The target is a phage tail assembly protein from Eubacteriales.

Target sequence: MAEEVMVMKSGTTKNEDGDNILTLSRTYDFEGEKITKLDFSGLENLTAEDMIQANKVVSTSGSVSIIPEQDLYYTLVIASRTTGRPIEFFKALKPKDAIKVKNIVTAFFYGTE

Starting minibinder sequence: SELERLRIEANLYYSIARQLKNMNPRLKERFMREPSFRRELAELRRMAEEYERRMGGGGLVAALAN

Folding the sequences together gives this model.
């Protein structure tokens, strides 16, 4: 019963000057939903378990990553865990948009804040 | 195989330890406060040390831990 809609973050990010919102270069149609923006505010809630699991996923893919936070696949896994969207959505991003996601995640790990 | 699993766990340790060494210090401190993370990291470190012992190498675990 209870409408356990998957708890995507509830839109508490009311245009925080766009710092947490990525506008994609196109509209993606994923599982019947049209997606043009991604909310990365969940990055501030990233846990150590998320980091370990992302490293495990990359490790088991046969990729040897020396700098995991700069590895495209690693950054897509982090994005999936923090936005609540399936990894399949991120794997289907056009290269331009996938790189935007990578840059956001990388800045989070290496940024001064 | 056992050796292959050990190699995978050692590479996981190297990846995480390198990431911790280079990441935002506030983020690193946040992760290191979690006892469960510290326990898992210590276990991965032990596996990486065992891998290095069996392969006759050494020094990478120590370099990344410091």
């Amino acid at each position: 019963m209870a409408e356990e809609v998957m708890v995507m973050k509830s839109g508490t990010t009311k245009n925080e000057d766009g710092d947490n919102i990525l506008t994609l270069s196109r509209t993606y149609d994923f599982e019947g939903e049209k997606i043009t923006k991604l909310d990365f505010s969940g990055l501030e809630n990233l846990t150590a378990e998320d980091m370990i699991q992302a490293n495990k996923v990359v490790s088991t893919s046969g990729s040897v990553s020396i700098i995991p936070e700069q590895d495209l696949y690693y950054t897509l896994v982090i994005a999936s865990r923090t936005t609540g969207r399936p990894i399949e959505f991120f794997k289907a991003l056009k290269p331009k948009d996938a790189i935007k996601v990578k840059n956001i995640v990388t800045a989070f790990f290496y940024g001064t804040e | 195989s056992e050796l292959e699993r050990l190699r995978i766990e050692a590479n996981l340790y190297y990846s995480i330890a390198r990431q911790l060494k280079n990441m935002n210090p506030r983020l690193k401190e946040r992760f290191m406060r979690e006892p469960s993370f510290r326990r898992e990291l210590a276990e991965l470190r032990r596996m990486a040390e065992e891998y290095e012992r069996r392969m006759g190498g050494g020094g990478l675990v120590a370099a990344l831990a410091n």

Nothing here rests on measurement: all structures and outcomes are computed predictions.

Problem: The starting design is our first reference. Its F31, in helix 2, rests against target L46, T47, A48 and M51. What does the replacement F31A do?

Solution: The calculation strongly disfavors it, and no reliable complex emerges. Alanine probably leaves bare a patch that needs a sizable hydrophobic side chain.

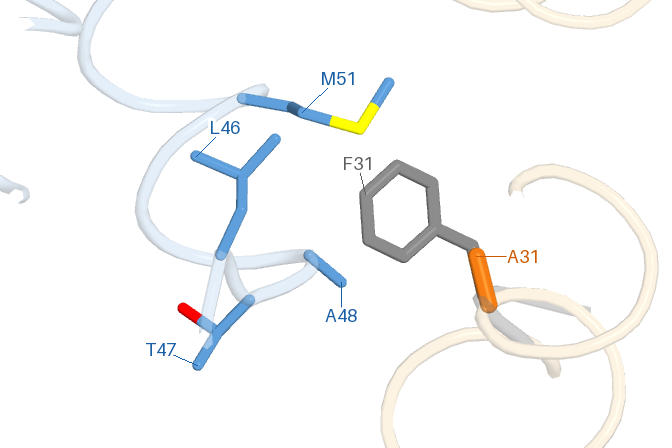
F31A beside target L46, T47, A48 and M51, with the old side chain gray, the new one orange and target residues blue. Only one of the repeated predictions is pictured each time, with dashes for its possible hydrogen bonds; a bond that most other predictions lack is treated as absent in the text.

Problem: Binder N24, in the loop after helix 1, hydrogen-bonds to the backbone of target G111 and pairs backbone to backbone with target F109. How does N24R fare?

Solution: This variant is predicted to bind more tightly and becomes the reference. R24 keeps the pairing with target F109 and trades the G111 bond for one to the target's F108 backbone, which its longer side chain may reach more comfortably.

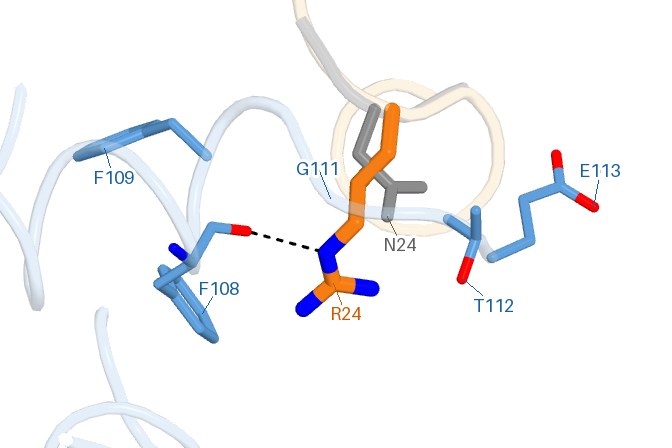
N24R with target F108, F109, G111 and E113.

Problem: In helix 3, binder E40 touches target I52 and forms a salt bridge with target K56, but lies near the target's negative E49. What follows from E40M?

Solution: Weaker binding is predicted, so E40 stays. Methionine still touches target I52, but losing the salt bridge apparently costs more than relieving the repulsion gains.

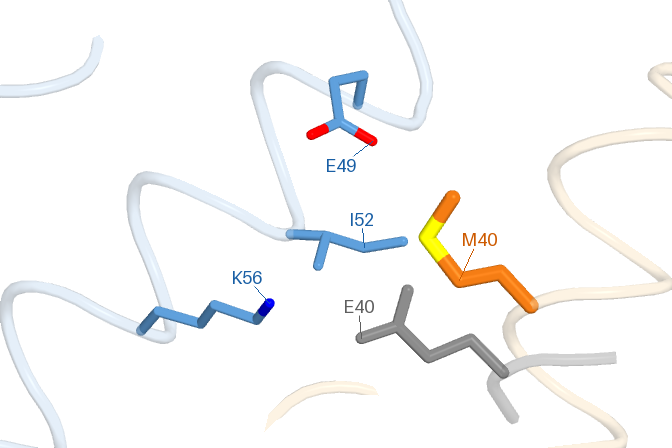
E40M with target E49, I52 and K56.

Problem: Binder R18, in helix 1, only grazes target P68, while binder F31 covers target L46, T47, A48 and M51. What about R18M+F31L?

Solution: The pair is predicted to be tolerated, with no clear change, and the reference stands. M18 has no lasting contact and L31 touches only target T47, but binder L20 and M23 now meet target M51, and binder R24 pairs with target E113. Leucine may preserve enough hydrophobic bulk, unlike alanine, for its neighbors to compensate.

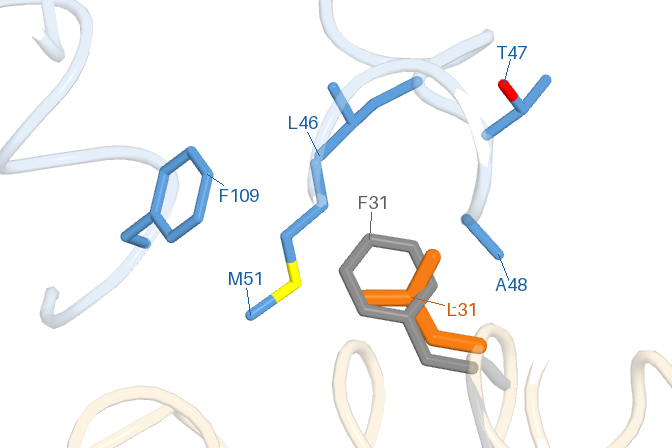
F31L with target L46, T47, A48 and M51.

Problem: Binder R24 bonds to the target backbone at F108 and F109, and binder R30, in helix 2, does so at E44 and L46. What is the effect of R24T+R30Y?

Solution: It is predicted to be very damaging, leaving no dependable binding arrangement. Neither threonine nor tyrosine offers arginine's flexible, positively charged hydrogen-bond donor, though either replacement could be mainly responsible.

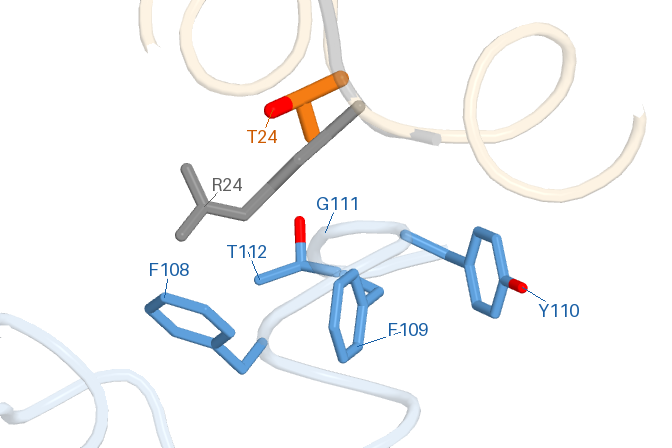
R24T with target F108, F109, Y110 and G111.

Problem: R30K keeps the positive charge on the binder residue that bonds to the backbone of target E44 and L46. How does lysine compare?

Solution: The variant is predicted to bind more weakly. K30 holds target E44 but loses L46, suggesting that arginine's forked tip spans backbone oxygens that lysine's amine cannot reach together.

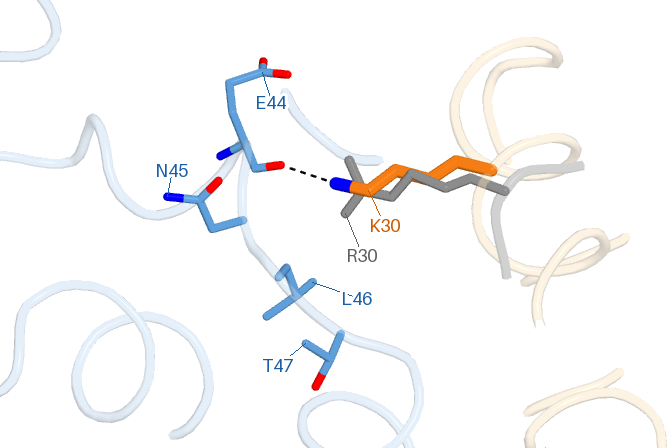
R30K with target E44, N45, L46 and T47.

Problem: Binder Q19, in helix 1, hydrogen-bonds to target N55 and Y74 and leans on the latter. What happens with Q19E?

Solution: It is disfavored by the calculation. E19 retains these contacts and adds target M51, so the contacts do not explain the result. Partly burying a negative charge may be the cost.

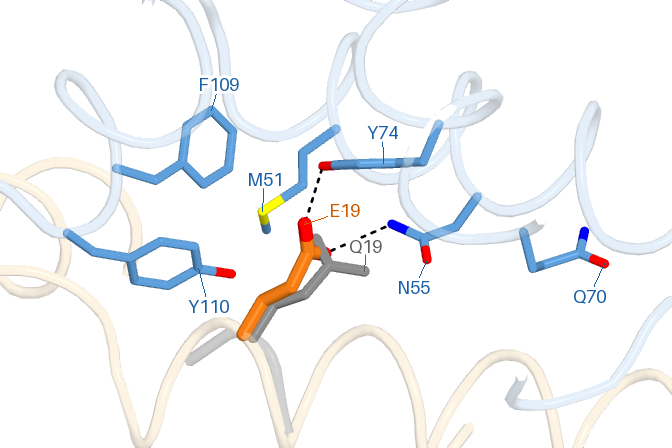
Q19E with target M51, N55 and Y74.

Problem: Binder N22, ending helix 1, touches target Y110, and binder L27, in helix 2, lies against target F108 and F109. Where does N22D+L27A lead?

Solution: The calculation heavily disfavors this variant and cannot place it reliably on the target. Stripping leucine from the aromatic rings is a plausible cause, but the new negative charge could also contribute.

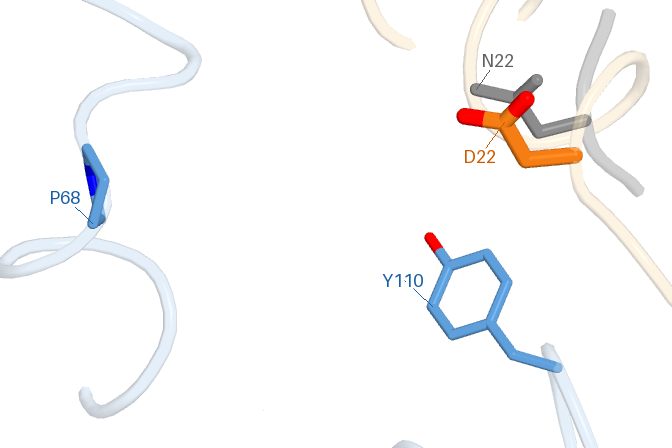
N22D with target P68 and Y110.

Problem: In helix 1, binder N11 has no persistent target contact, while its neighbor L12 touches target N55 and K56. What do you expect from N11S+L12I?

Solution: The pair is predicted to be advantageous and joins N24R in the reference. S11 hydrogen-bonds to target S59, I12 adds S59 to the earlier packing, and binder R24 gains a salt bridge with target E113. A closer fit around target S59 may help, though neither replacement can be credited alone.

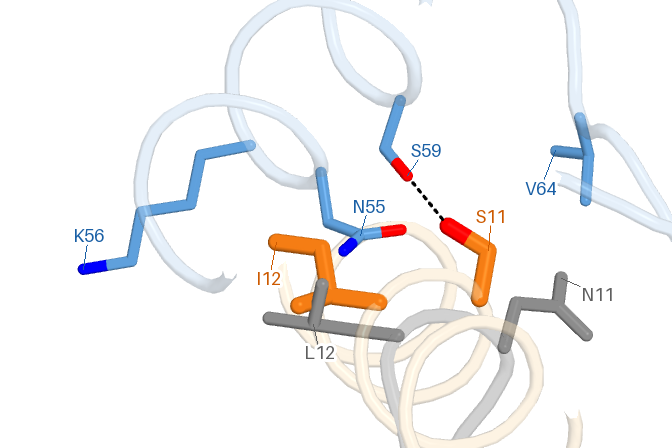
N11S+L12I with target N55, K56 and S59.

Problem: Binder L27 lies against target F108 and F109, with the target's acidic E44 nearby. How does L27R fare?

Solution: Much weaker binding is predicted. R27 forms a salt bridge with target E44 and both touches and bonds to target F108, but leaves F109. Binder R30 loses its bond to target E44, and binder S11 its bond to target S59. The new polar contacts, including some from helix 1 to target E69, seemingly cannot replace leucine's hydrophobic fit.

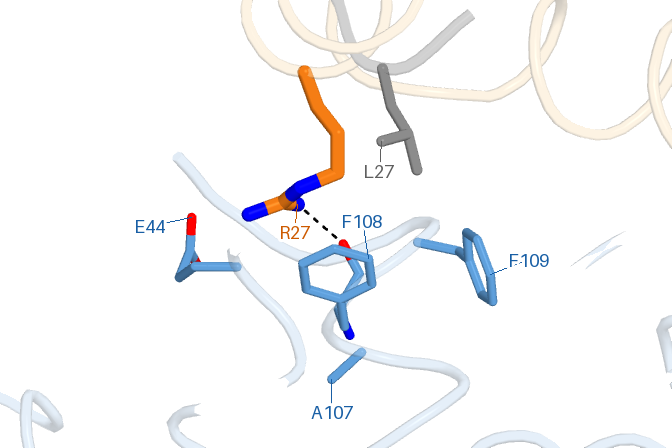
L27R with target E44, F108 and F109.

Problem: Binder P25 opens helix 2 and touches target E113, while binder L27 meets target F108 and F109. What does P25R+L27E do?

Solution: It is predicted to be highly damaging. R25 finds no stable partner, and binder R24 loses its salt bridge with target E113. E27 still touches both rings, but a carboxylate probably suits them poorly. Removing proline may also loosen the helix start.

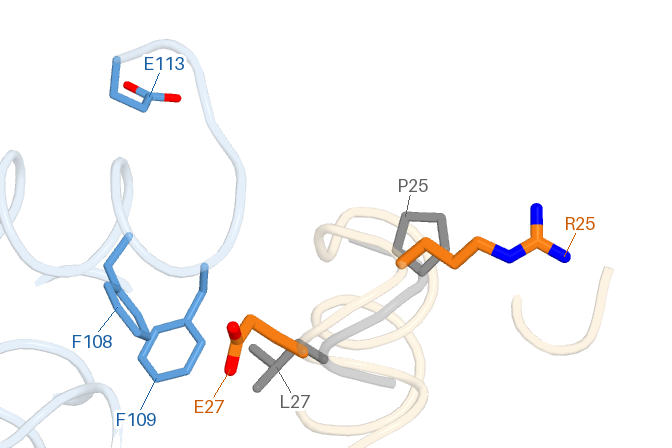
P25R+L27E with target F108, F109 and E113.

Problem: In the current reference, binder R18 only brushes target I66. Does R18K change anything?

Solution: It is favored by the calculation and is carried into the reference. K18 makes no lasting target contact, and binder Q19 loses its hydrogen bond to target Y74, so the contacts leave this gain unexplained.

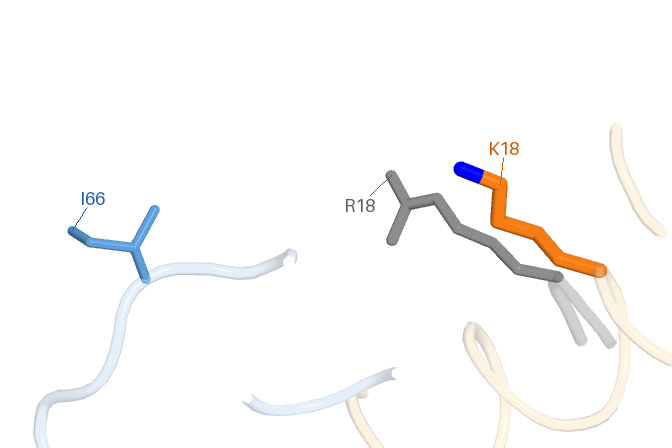
R18K with target I66.

Problem: Binder I16, in helix 1, sits against target I52 and N55, and binder R30 bonds to the backbone of target E44 and L46. What comes of I16A+R30M?

Solution: The variant is strongly disfavored, with no credible complex predicted. Alanine removes hydrophobic bulk and methionine cannot donate arginine's side-chain hydrogen bonds. Both losses may matter, in unknown proportions.

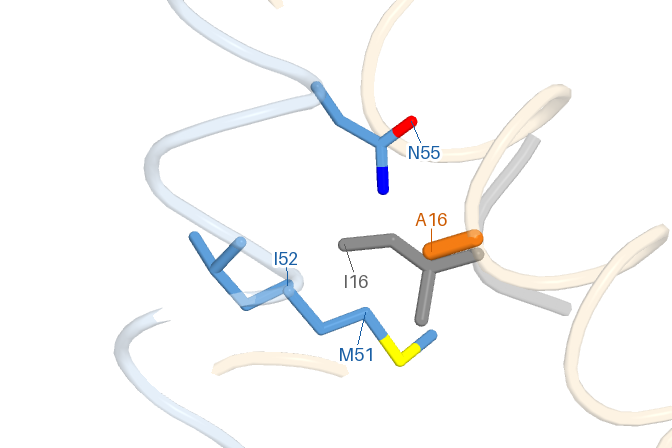
I16A with target M51, I52 and N55.

Problem: Binder R24 engages the backbone of target F108 and F109 and the charge of target E113, while binder L27 covers the two rings. How does R24S+L27N compare?

Solution: Severe damage is predicted, and the binder finds no well-defined position. Short polar side chains presumably supply neither arginine's reach nor leucine's nonpolar surface.

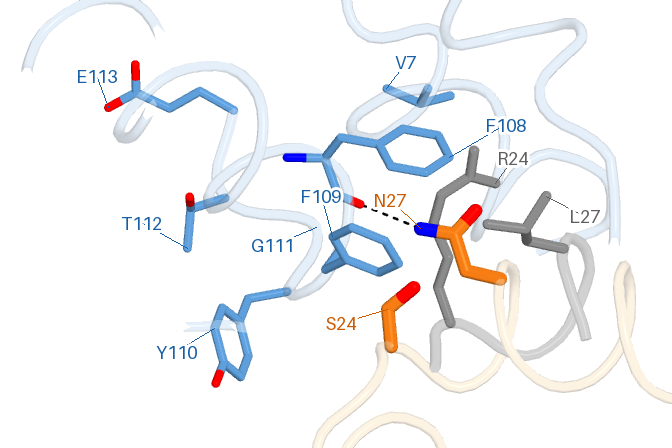
R24S+L27N with target F108, F109 and E113.

Problem: The binder's loop residue M23 touches target M51 and F109. What happens when M23F puts a ring there?

Solution: The variant is predicted to bind far more weakly. F23 keeps both contacts and adds target Y110, but binder P25 loses its packing against target E113, and binder R26 its backbone bond to that residue. The rigid ring may shift a loop that flexible methionine fits.

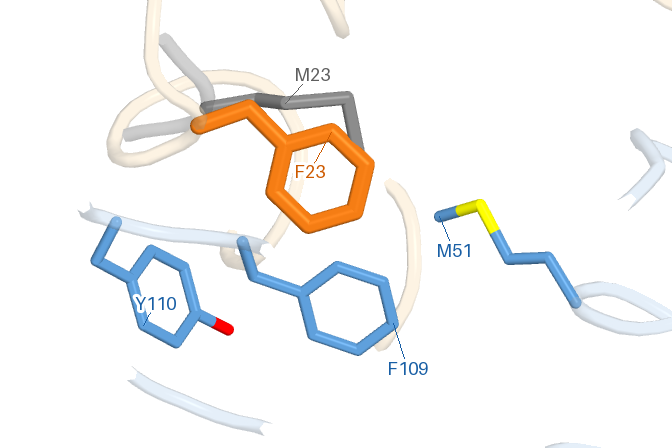
M23F with target M51, F109 and Y110.

Problem: Binder Q19 bonds to target N55 and touches target Y74, while binder R24 holds target F108, F109 and E113. What is the result of Q19M+R24S?

Solution: The calculation disfavors it by a wide margin. M19 nestles against target M51, Y74 and F109 without bonding to N55. S24 keeps only the backbone pairing with target F109, and binder P25 and R26 also release target E113. The added packing apparently cannot offset these losses.

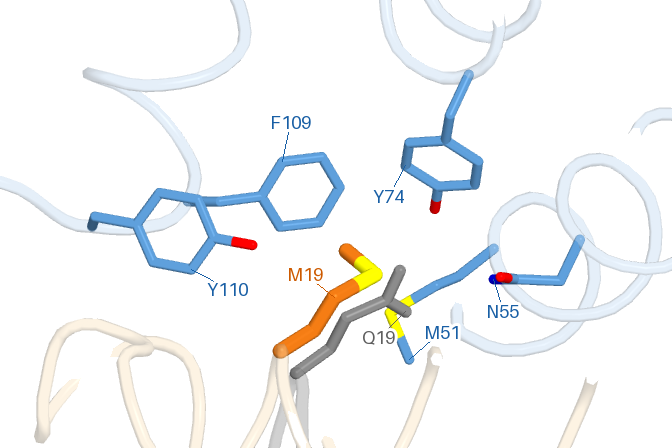
Q19M with target M51, N55, Y74 and F109.

Problem: Binder I8, in helix 1, skims target S59 and T60. Binder E40 touches target I52 near target E49, now without its salt bridge. What does I8M+E40I bring?

Solution: Predicted binding is much weaker. M8 touches target T60 and I40 keeps target I52, while binder I12 loses target S59 and binder Q19 regains its bond to target Y74. These small shifts hardly explain the drop, although E40M also suggests that a nonpolar residue suits binder position 40 poorly.

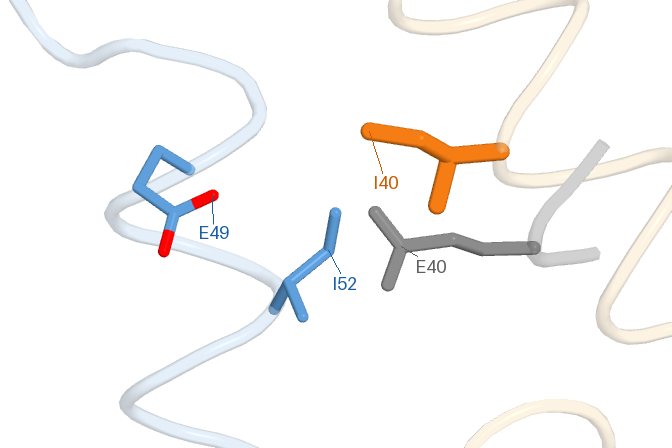
E40I with target E49 and I52.

The best design overall is N11S+L12I+R18K+N24R, which the calculation strongly favors over the start and models with a confident interface.

Final sequence: SELERLRIEASIYYSIAKQLKNMRPRLKERFMREPSFRRELAELRRMAEEYERRMGGGGLVAALAN

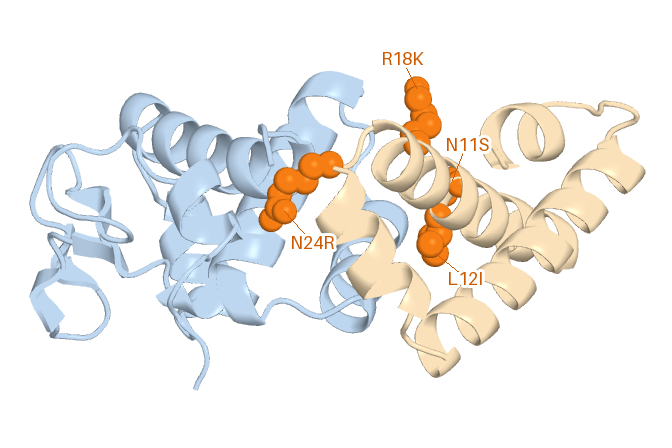
The final complex, with the target pale blue, the binder pale orange and side chains that differ from the start as orange spheres.

Against this target, the predictions favor a hydrophobic center: binder I16, F31 and F37 over the target surface around A48, M51 and I52, flexible binder M23 between target M51 and F109, and binder L27 on target F108 and F109. Binder position 31 appears to need bulk, with leucine tolerated alongside R18M.

Around that center they favor specific polar groups on the binder: arginines at 24 and 30 for the target's backbone, with R24 also reaching target E113, neutral glutamine at 19 for target N55, and glutamate at 40. Binder S11 and I12 are favored as a pair near target S59, and binder K18 for no evident structural reason.

The predictions argue against alanine at binder position 31, charged or small residues at 27, phenylalanine at 23, negative charge at 19, nonpolar residues at 40, and giving up either R24 or R30. Extra contacts alone are a poor guide to predicted binding, especially when established ones are lost.